The target is a bacterial DUF1320 domain-containing protein.

Target sequence: MAYSDLNDLKKKIDETVLVQLTDTQDSGAVDSAKTDRAIRDADALIDSYAGKVYKVPMSPAPDVITDISATLAIAGLHKFRSVDSPVWSEASRRAIEFLGKVAVGAVTLEGAVAEPVPADDVSSPQTFTAQDRRFSRDLLKGM

Starting minibinder: SSKAKKAERELIKKEQLESYAKQIARFEKQLKALGPDGDKNAKEALQLLIDFSRAMEKAIELLD

All structures and outcomes here are computed rather than measured, so experiments might show different effects on binding.

Trial 1 makes the changes Q23P and A42F in the starting design, and computed binding goes down sharply. Before the changes, Q23 in the binder's first helix has no lasting target contact, and A42 in its second helix only grazes target F128. The variant cannot be placed reliably on the target. Proline may disrupt the helix, or phenylalanine may be too bulky, but their effects cannot be separated.

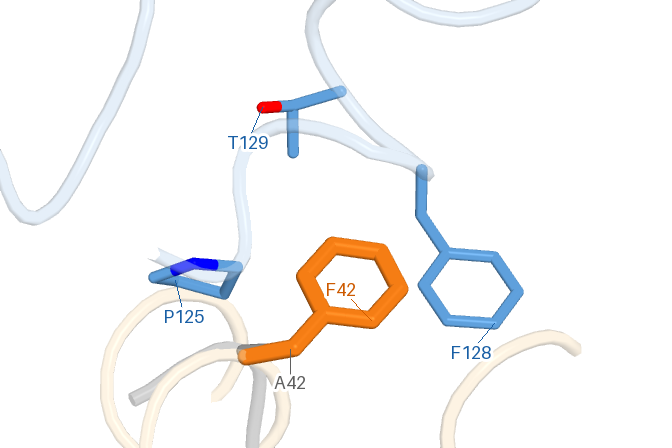
A42F is overlaid on the earlier pose near target P125, F128 and T129, with the old side chain gray, the new one orange and target residues blue. Dashes in these pictures mark polar contacts in a single prediction; only those that persist from model to model count as bonds in the text.

Trial 2 pairs K5F with E44Y and badly underperforms the starting design in silico. K5 in the first helix makes no consistent contact, whereas E44 in the second lies against target K101 and forms a salt bridge with it. No dependable binding mode emerges. Losing the charge pair could contribute, as could placing an aromatic ring at either site.

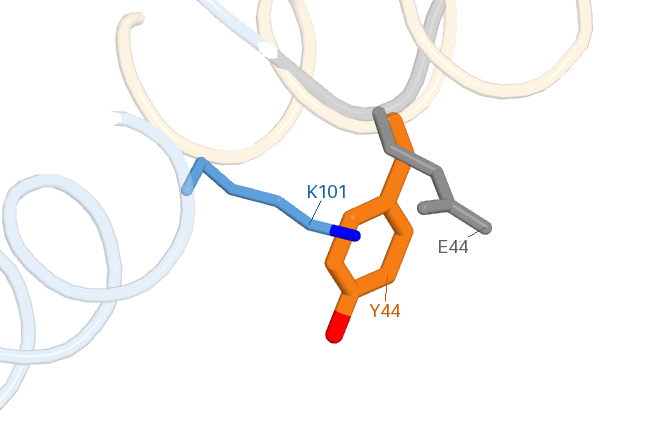
E44Y is shown beside target K101, with the variant laid onto the earlier pose.

In trial 3, F27M leaves computed binding about the same. F27 in the first helix rests on target L139, a contact methionine does not maintain. The binder shifts, bringing its L63 against target I13 and W88, which may offset the loss. The starting design remains the current lead.

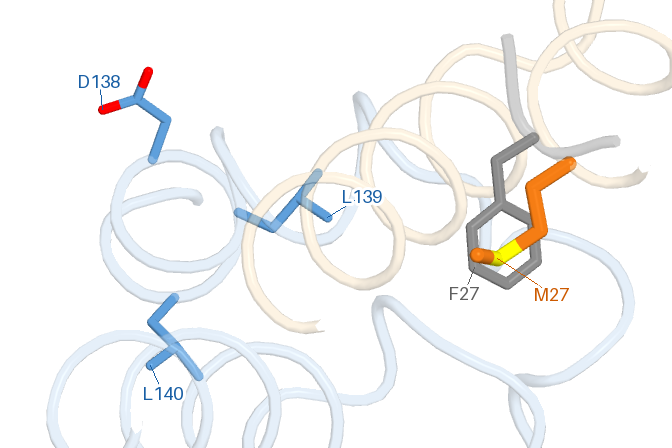
F27M is shown with target D138, L139 and L140.

Trial 4 introduces S2K and R9L in the first helix, a pair predicted to stabilize the complex. R9 had hydrogen-bonded to the backbone of target K10 and K11 and touched I13 and D14. Leucine has no steady partner, nor does either residue at position 2. As the binder repositions, its Y20, A45 and L63 gain packing against target D67, K101 and K12, respectively, while its F52 leaves target R94 and its A59 leaves target V87. Removing a positive charge beside a run of lysines may permit a better fit, though R9L is not tested alone. Both changes enter the current lead.

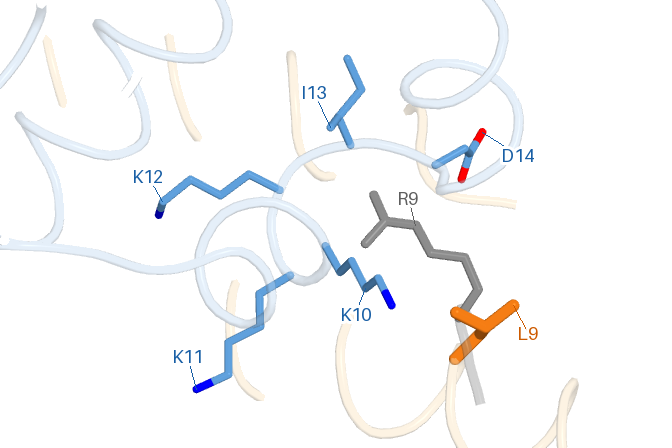
R9L is shown beside the target stretch from K10 to D14.

With F52I and A59V, trial 5 is far inferior by the score. In the current lead's second helix, F52 sits among target D67, T71, A91 and A95, and A59 meets target W88. The variant has no trustworthy placement. Both new residues branch close to the backbone, which helices tend to disfavor, and isoleucine may fill the ring's space poorly.

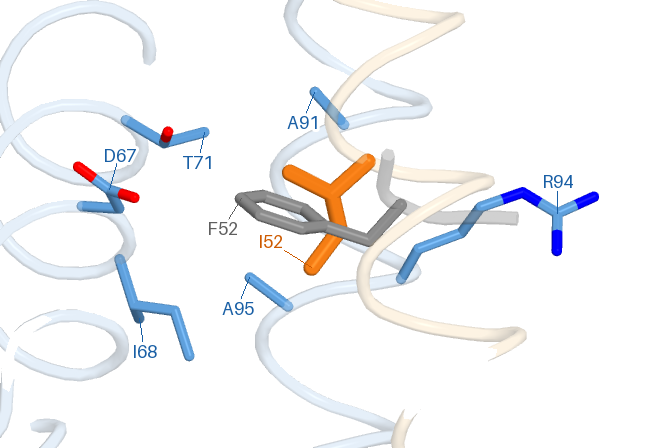
F52I is shown among target D67, I68, T71, A91, R94 and A95.

Trial 6 combines L46T and M56K, which are predicted to destabilize the complex severely. Both lie in the second helix, where L46 has no regular target partner in the current lead and M56 nestles against target K12, T71 and W88. The new arrangement is uncertain. Lysine would put a positive charge beside target K12 in place of a nonpolar side chain, a plausible penalty, although threonine could also weaken the helix.

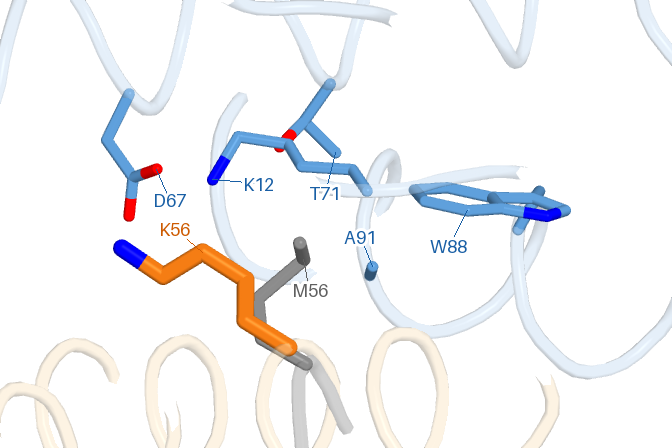
M56K is overlaid on the earlier pose among target K12, D67, T71, W88 and A91.

Trial 7 changes the binder's C-terminal residue, D64N, and outperforms the current lead in silico. Both residues hydrogen-bond through their backbone to target D14, so the contacts do not explain the gain, and any benefit from removing a negative charge near that aspartate is speculative. N64 is carried forward.

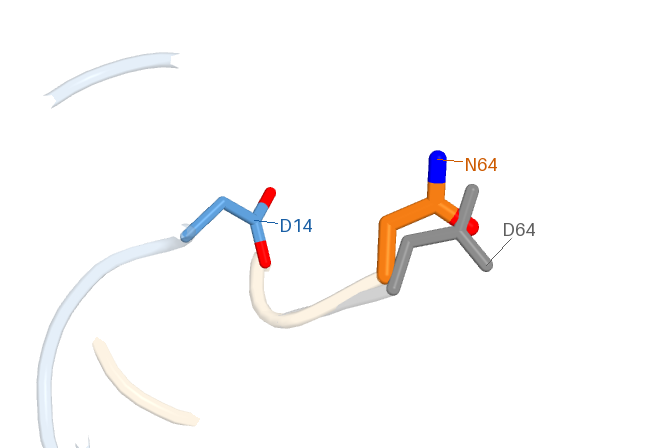
D64N is shown next to target D14.

In trial 8, F27A and F52Y together make computed binding go up. Position 27 has no lasting target contact before or after. Y52 retains the ring's packing against target I68, T71 and A95, also meets A91 and R94, and forms hydrogen bonds to D67 and T71. Elsewhere, binder Q16 gains contact with target K11, while binder N41 and A45 lose target A106 and F98, respectively. Tyrosine seems suited to a site that offers both nonpolar surface and partners for a hydroxyl, though F27A may share the credit. The current lead takes both changes.

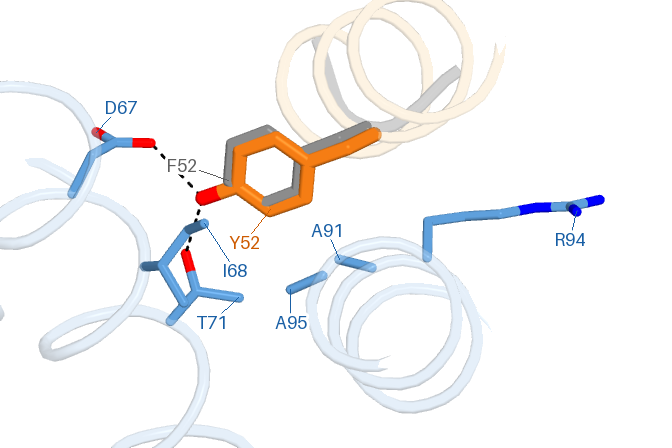
F52Y is shown among target D67, I68, T71, A91, R94 and A95.

Trial 9, with D51Y and L63I, is about level with the current lead by the score. In the second helix, tyrosine keeps D51's packing against target R94 but gives up the salt bridge. In the binder's tail, isoleucine keeps L63's contacts with target K12 and I13 but not D14. The salt bridge appears dispensable, unless the new side chains compensate for it. Neither change is kept.

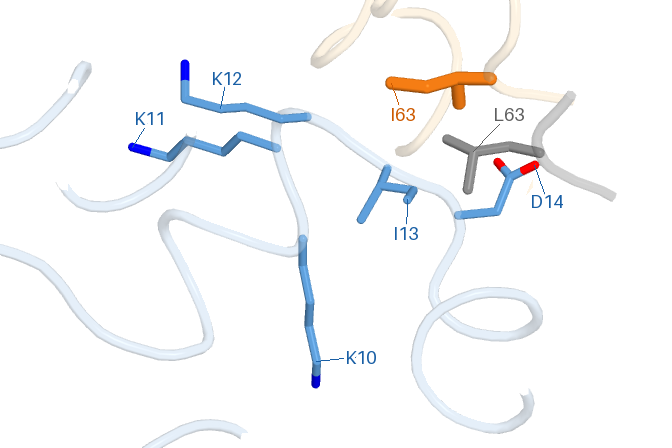
L63I is shown with target K10, K11, K12, I13 and D14.

Trial 10 couples L63I with N64D, and computed binding holds roughly steady. I63 again loses target D14, while the backbone of binder residue 64 still bonds to it. Restoring aspartate carries no clear cost in this pairing, which cautions against reading trial 7 as simple relief of charge repulsion. The current lead stands.

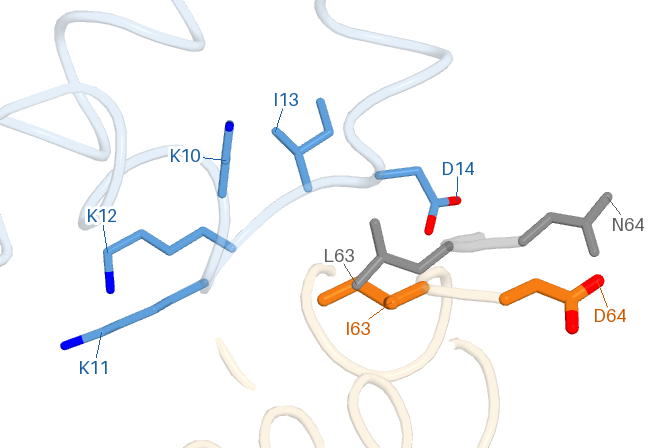
L63I and N64D are shown along target residues K10 through D14.

Trial 11 applies E44Q and Y52K and underperforms by a wide margin in silico. Glutamine cannot reproduce E44's salt bridge to target K101, and lysine lacks the ring and hydroxyl with which Y52 engages the site around target D67 and T71. No reliable pose remains to inspect. Losing the aromatic residue is a likely cause, consistent with trial 5, but neither trial isolates it.

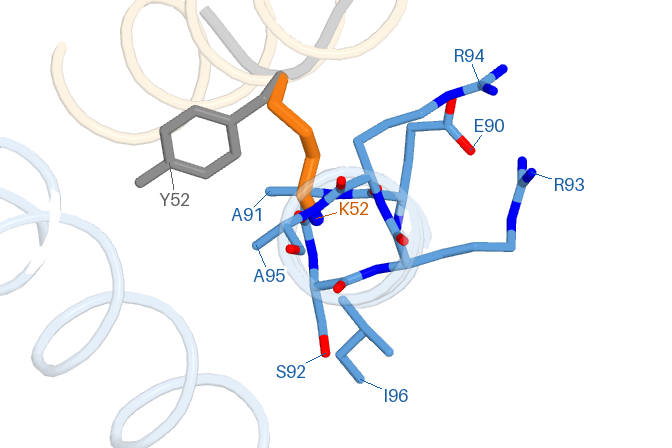
Y52K is overlaid on the earlier pose beside target residues E90 through I96.

For trial 12, the changes are L49P and M56Q, and computed binding goes down steeply. L49 leans on target F98, and proline loses that contact. Glutamine hydrogen-bonds to target K12 and T71 in place of methionine's packing against those residues and W88. The binder moves, and its N41, E44 and A45 lose interactions with target K101. Proline probably distorts the second helix, and a polar residue at 56 may add to the damage despite its new hydrogen bonds.

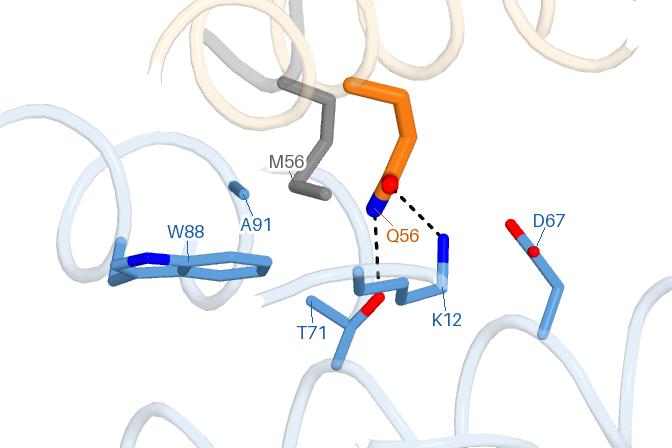
M56Q is shown among target K12, D67, T71, W88 and A91.

Trial 13 brings together N41E and L63I, which are predicted to leave the stability of the complex much as it is. In the second helix, N41's hydrogen bond to target K101 becomes a salt bridge. I63 gives up target D14, and binder L62 picks up target V87. A further acid may add little because binder E44 already pairs with that lysine. The changes are not retained.

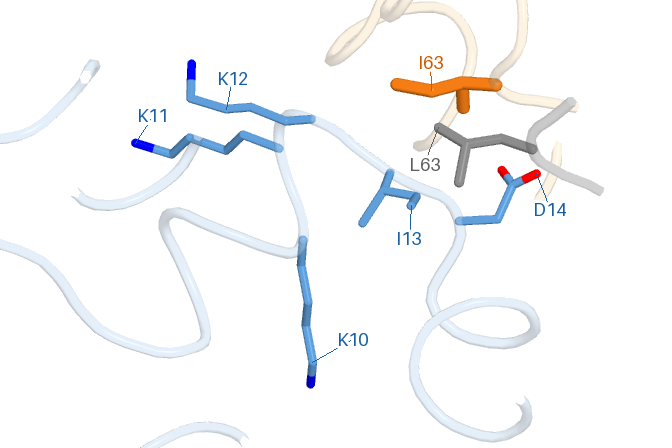
L63I is shown near the target segment from K10 to D14.

Trial 14 tests Y20S with L63V, and the result is markedly inferior by the score. Y20 reaches from the first helix to hydrogen-bond with target K12 and D67, whereas serine holds no target contact. In the shifted pose, V63 lies against target V87 instead of K12, I13 and D14. Binder Q16 and Y52 make new contacts with target D67, but binder M56 loses its packing against target K12, T71 and W88. The shorter side chains thus seem to unseat a neighboring part of the interface, with the share due to each unresolved.

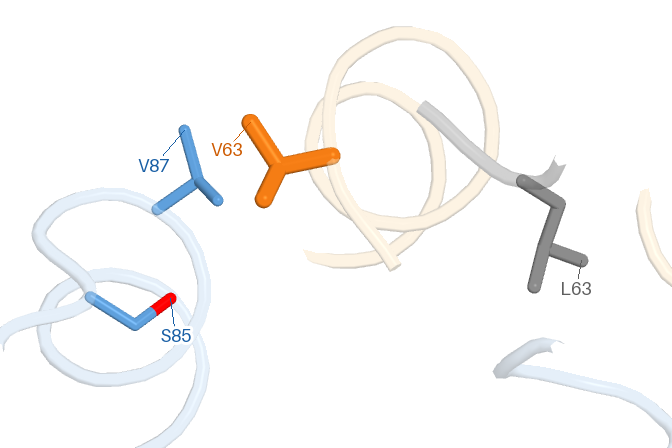
L63V is shown near target S85 and V87, with the old binder laid onto the new pose.

A4E and N64D, in trial 15, perform about as well as the current lead in silico. Position 4 in the first helix has no steady target partner as either residue, the backbone bond from position 64 to target D14 persists, and binder L62 gains contact with target V87. Acidic side chains appear tolerated at these sites, but neither is adopted.

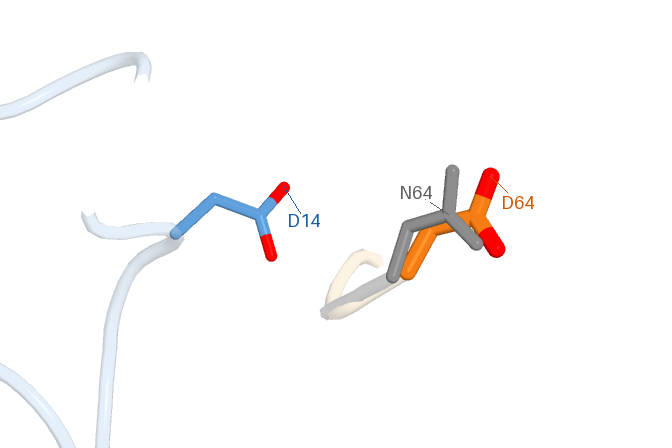
N64D is shown beside target D14.

Trial 16 makes the changes A59I and L63I with little effect on computed binding. The larger I59 touches target V87 as well as W88, and binder Y52 adds packing against target D67. Meanwhile, target D14 loses both its contact with binder position 63 and its hydrogen bond with binder N64. These gains and losses may cancel, and the current lead is unchanged.

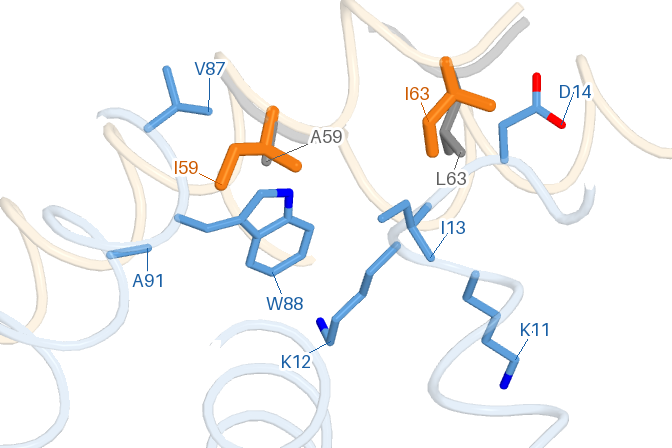
L63I and A59I are shown with target K11 through D14, V87, W88 and A91.

In trial 17, E44D is roughly equivalent to the current lead by the score. The shorter acid keeps the salt bridge to target K101 but no longer packs against it. Binder Y52 gains a hydrogen bond to the backbone of target D67, and binder L62 meets target V87. Side-chain length seems to matter little here when the charge is preserved. E44 stays.

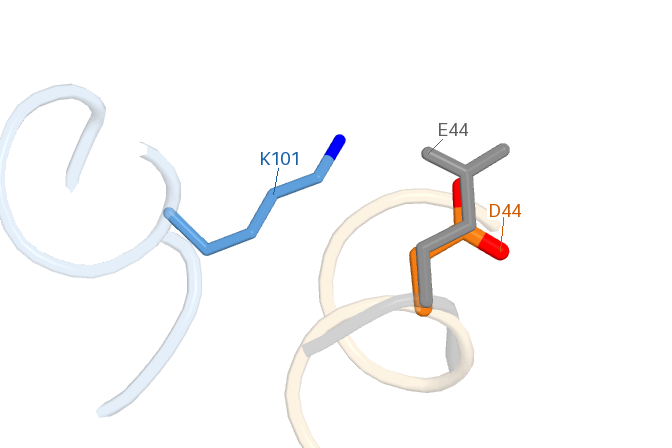
E44D is shown next to target K101.

Trial 18 joins R26M with N64H, and computed binding is essentially unchanged. R26 in the first helix only brushes target K141, G142 and M143, and methionine makes no lasting contact. H64 keeps the backbone hydrogen bond to target D14 and also bonds to it through its side chain, without a clear net benefit for the pair. Neither change is carried forward.

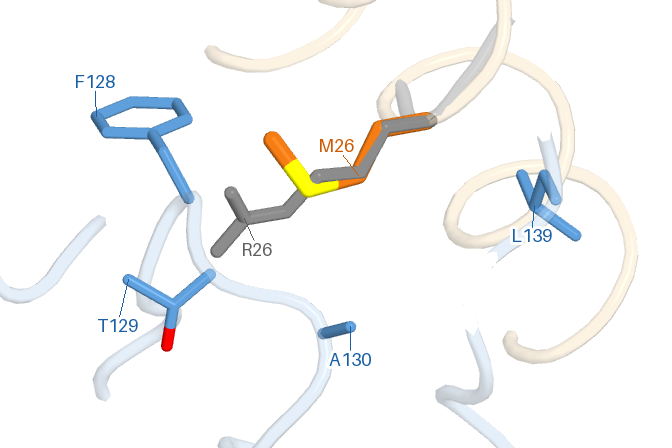
R26M is shown near target F128, T129, A130 and L139, with the old binder laid onto the new pose.

The best design overall comes from trial 8 and carries S2K, R9L, F27A, F52Y and D64N. It far outperforms the starting design in silico, and its interface is predicted with confidence.

Final sequence: SKKAKKAELELIKKEQLESYAKQIARAEKQLKALGPDGDKNAKEALQLLIDYSRAMEKAIELLN

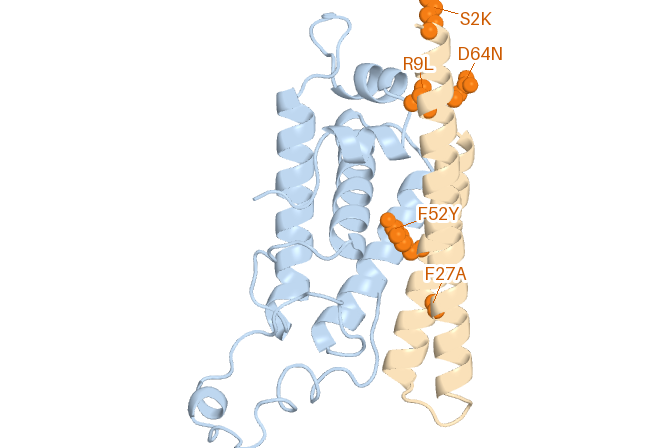
The whole final complex is shown with the target pale blue, the binder pale orange and the side chains that differ from the start as orange spheres.

For this target, the predictions favor a binder whose second helix supplies most of the packing. At its center they favor an aromatic residue at 52, with tyrosine able to bond to target D67 and T71, and a nonpolar residue such as methionine at 56, against target K12, T71 and W88. Binder L48 and L49 extend this surface over target F98, and an acid of either length at 44 pairs with target K101. From the first helix, Y20 links target K12 and D67, and leucine appears preferable to arginine at 9, near the target's lysines. Most of these preferences rest on paired changes, and the role of L48 rests on contacts alone.

There is more latitude at binder positions 26, 27, 41 and 51, and isoleucine is tolerated at 59 and 63. Asparagine at 64 is favored over aspartate as a single change, though aspartate and histidine keep pace in combinations. Added contacts at these edges bring no clear predicted gain. The predictions argue against proline within either helix, lysine or glutamine at 56, loss of the ring at 52, and shortening Y20 and L63 together. Variants that remove the acid at 44 or place a bulky ring at 42 also fare poorly, although their accompanying changes could be responsible.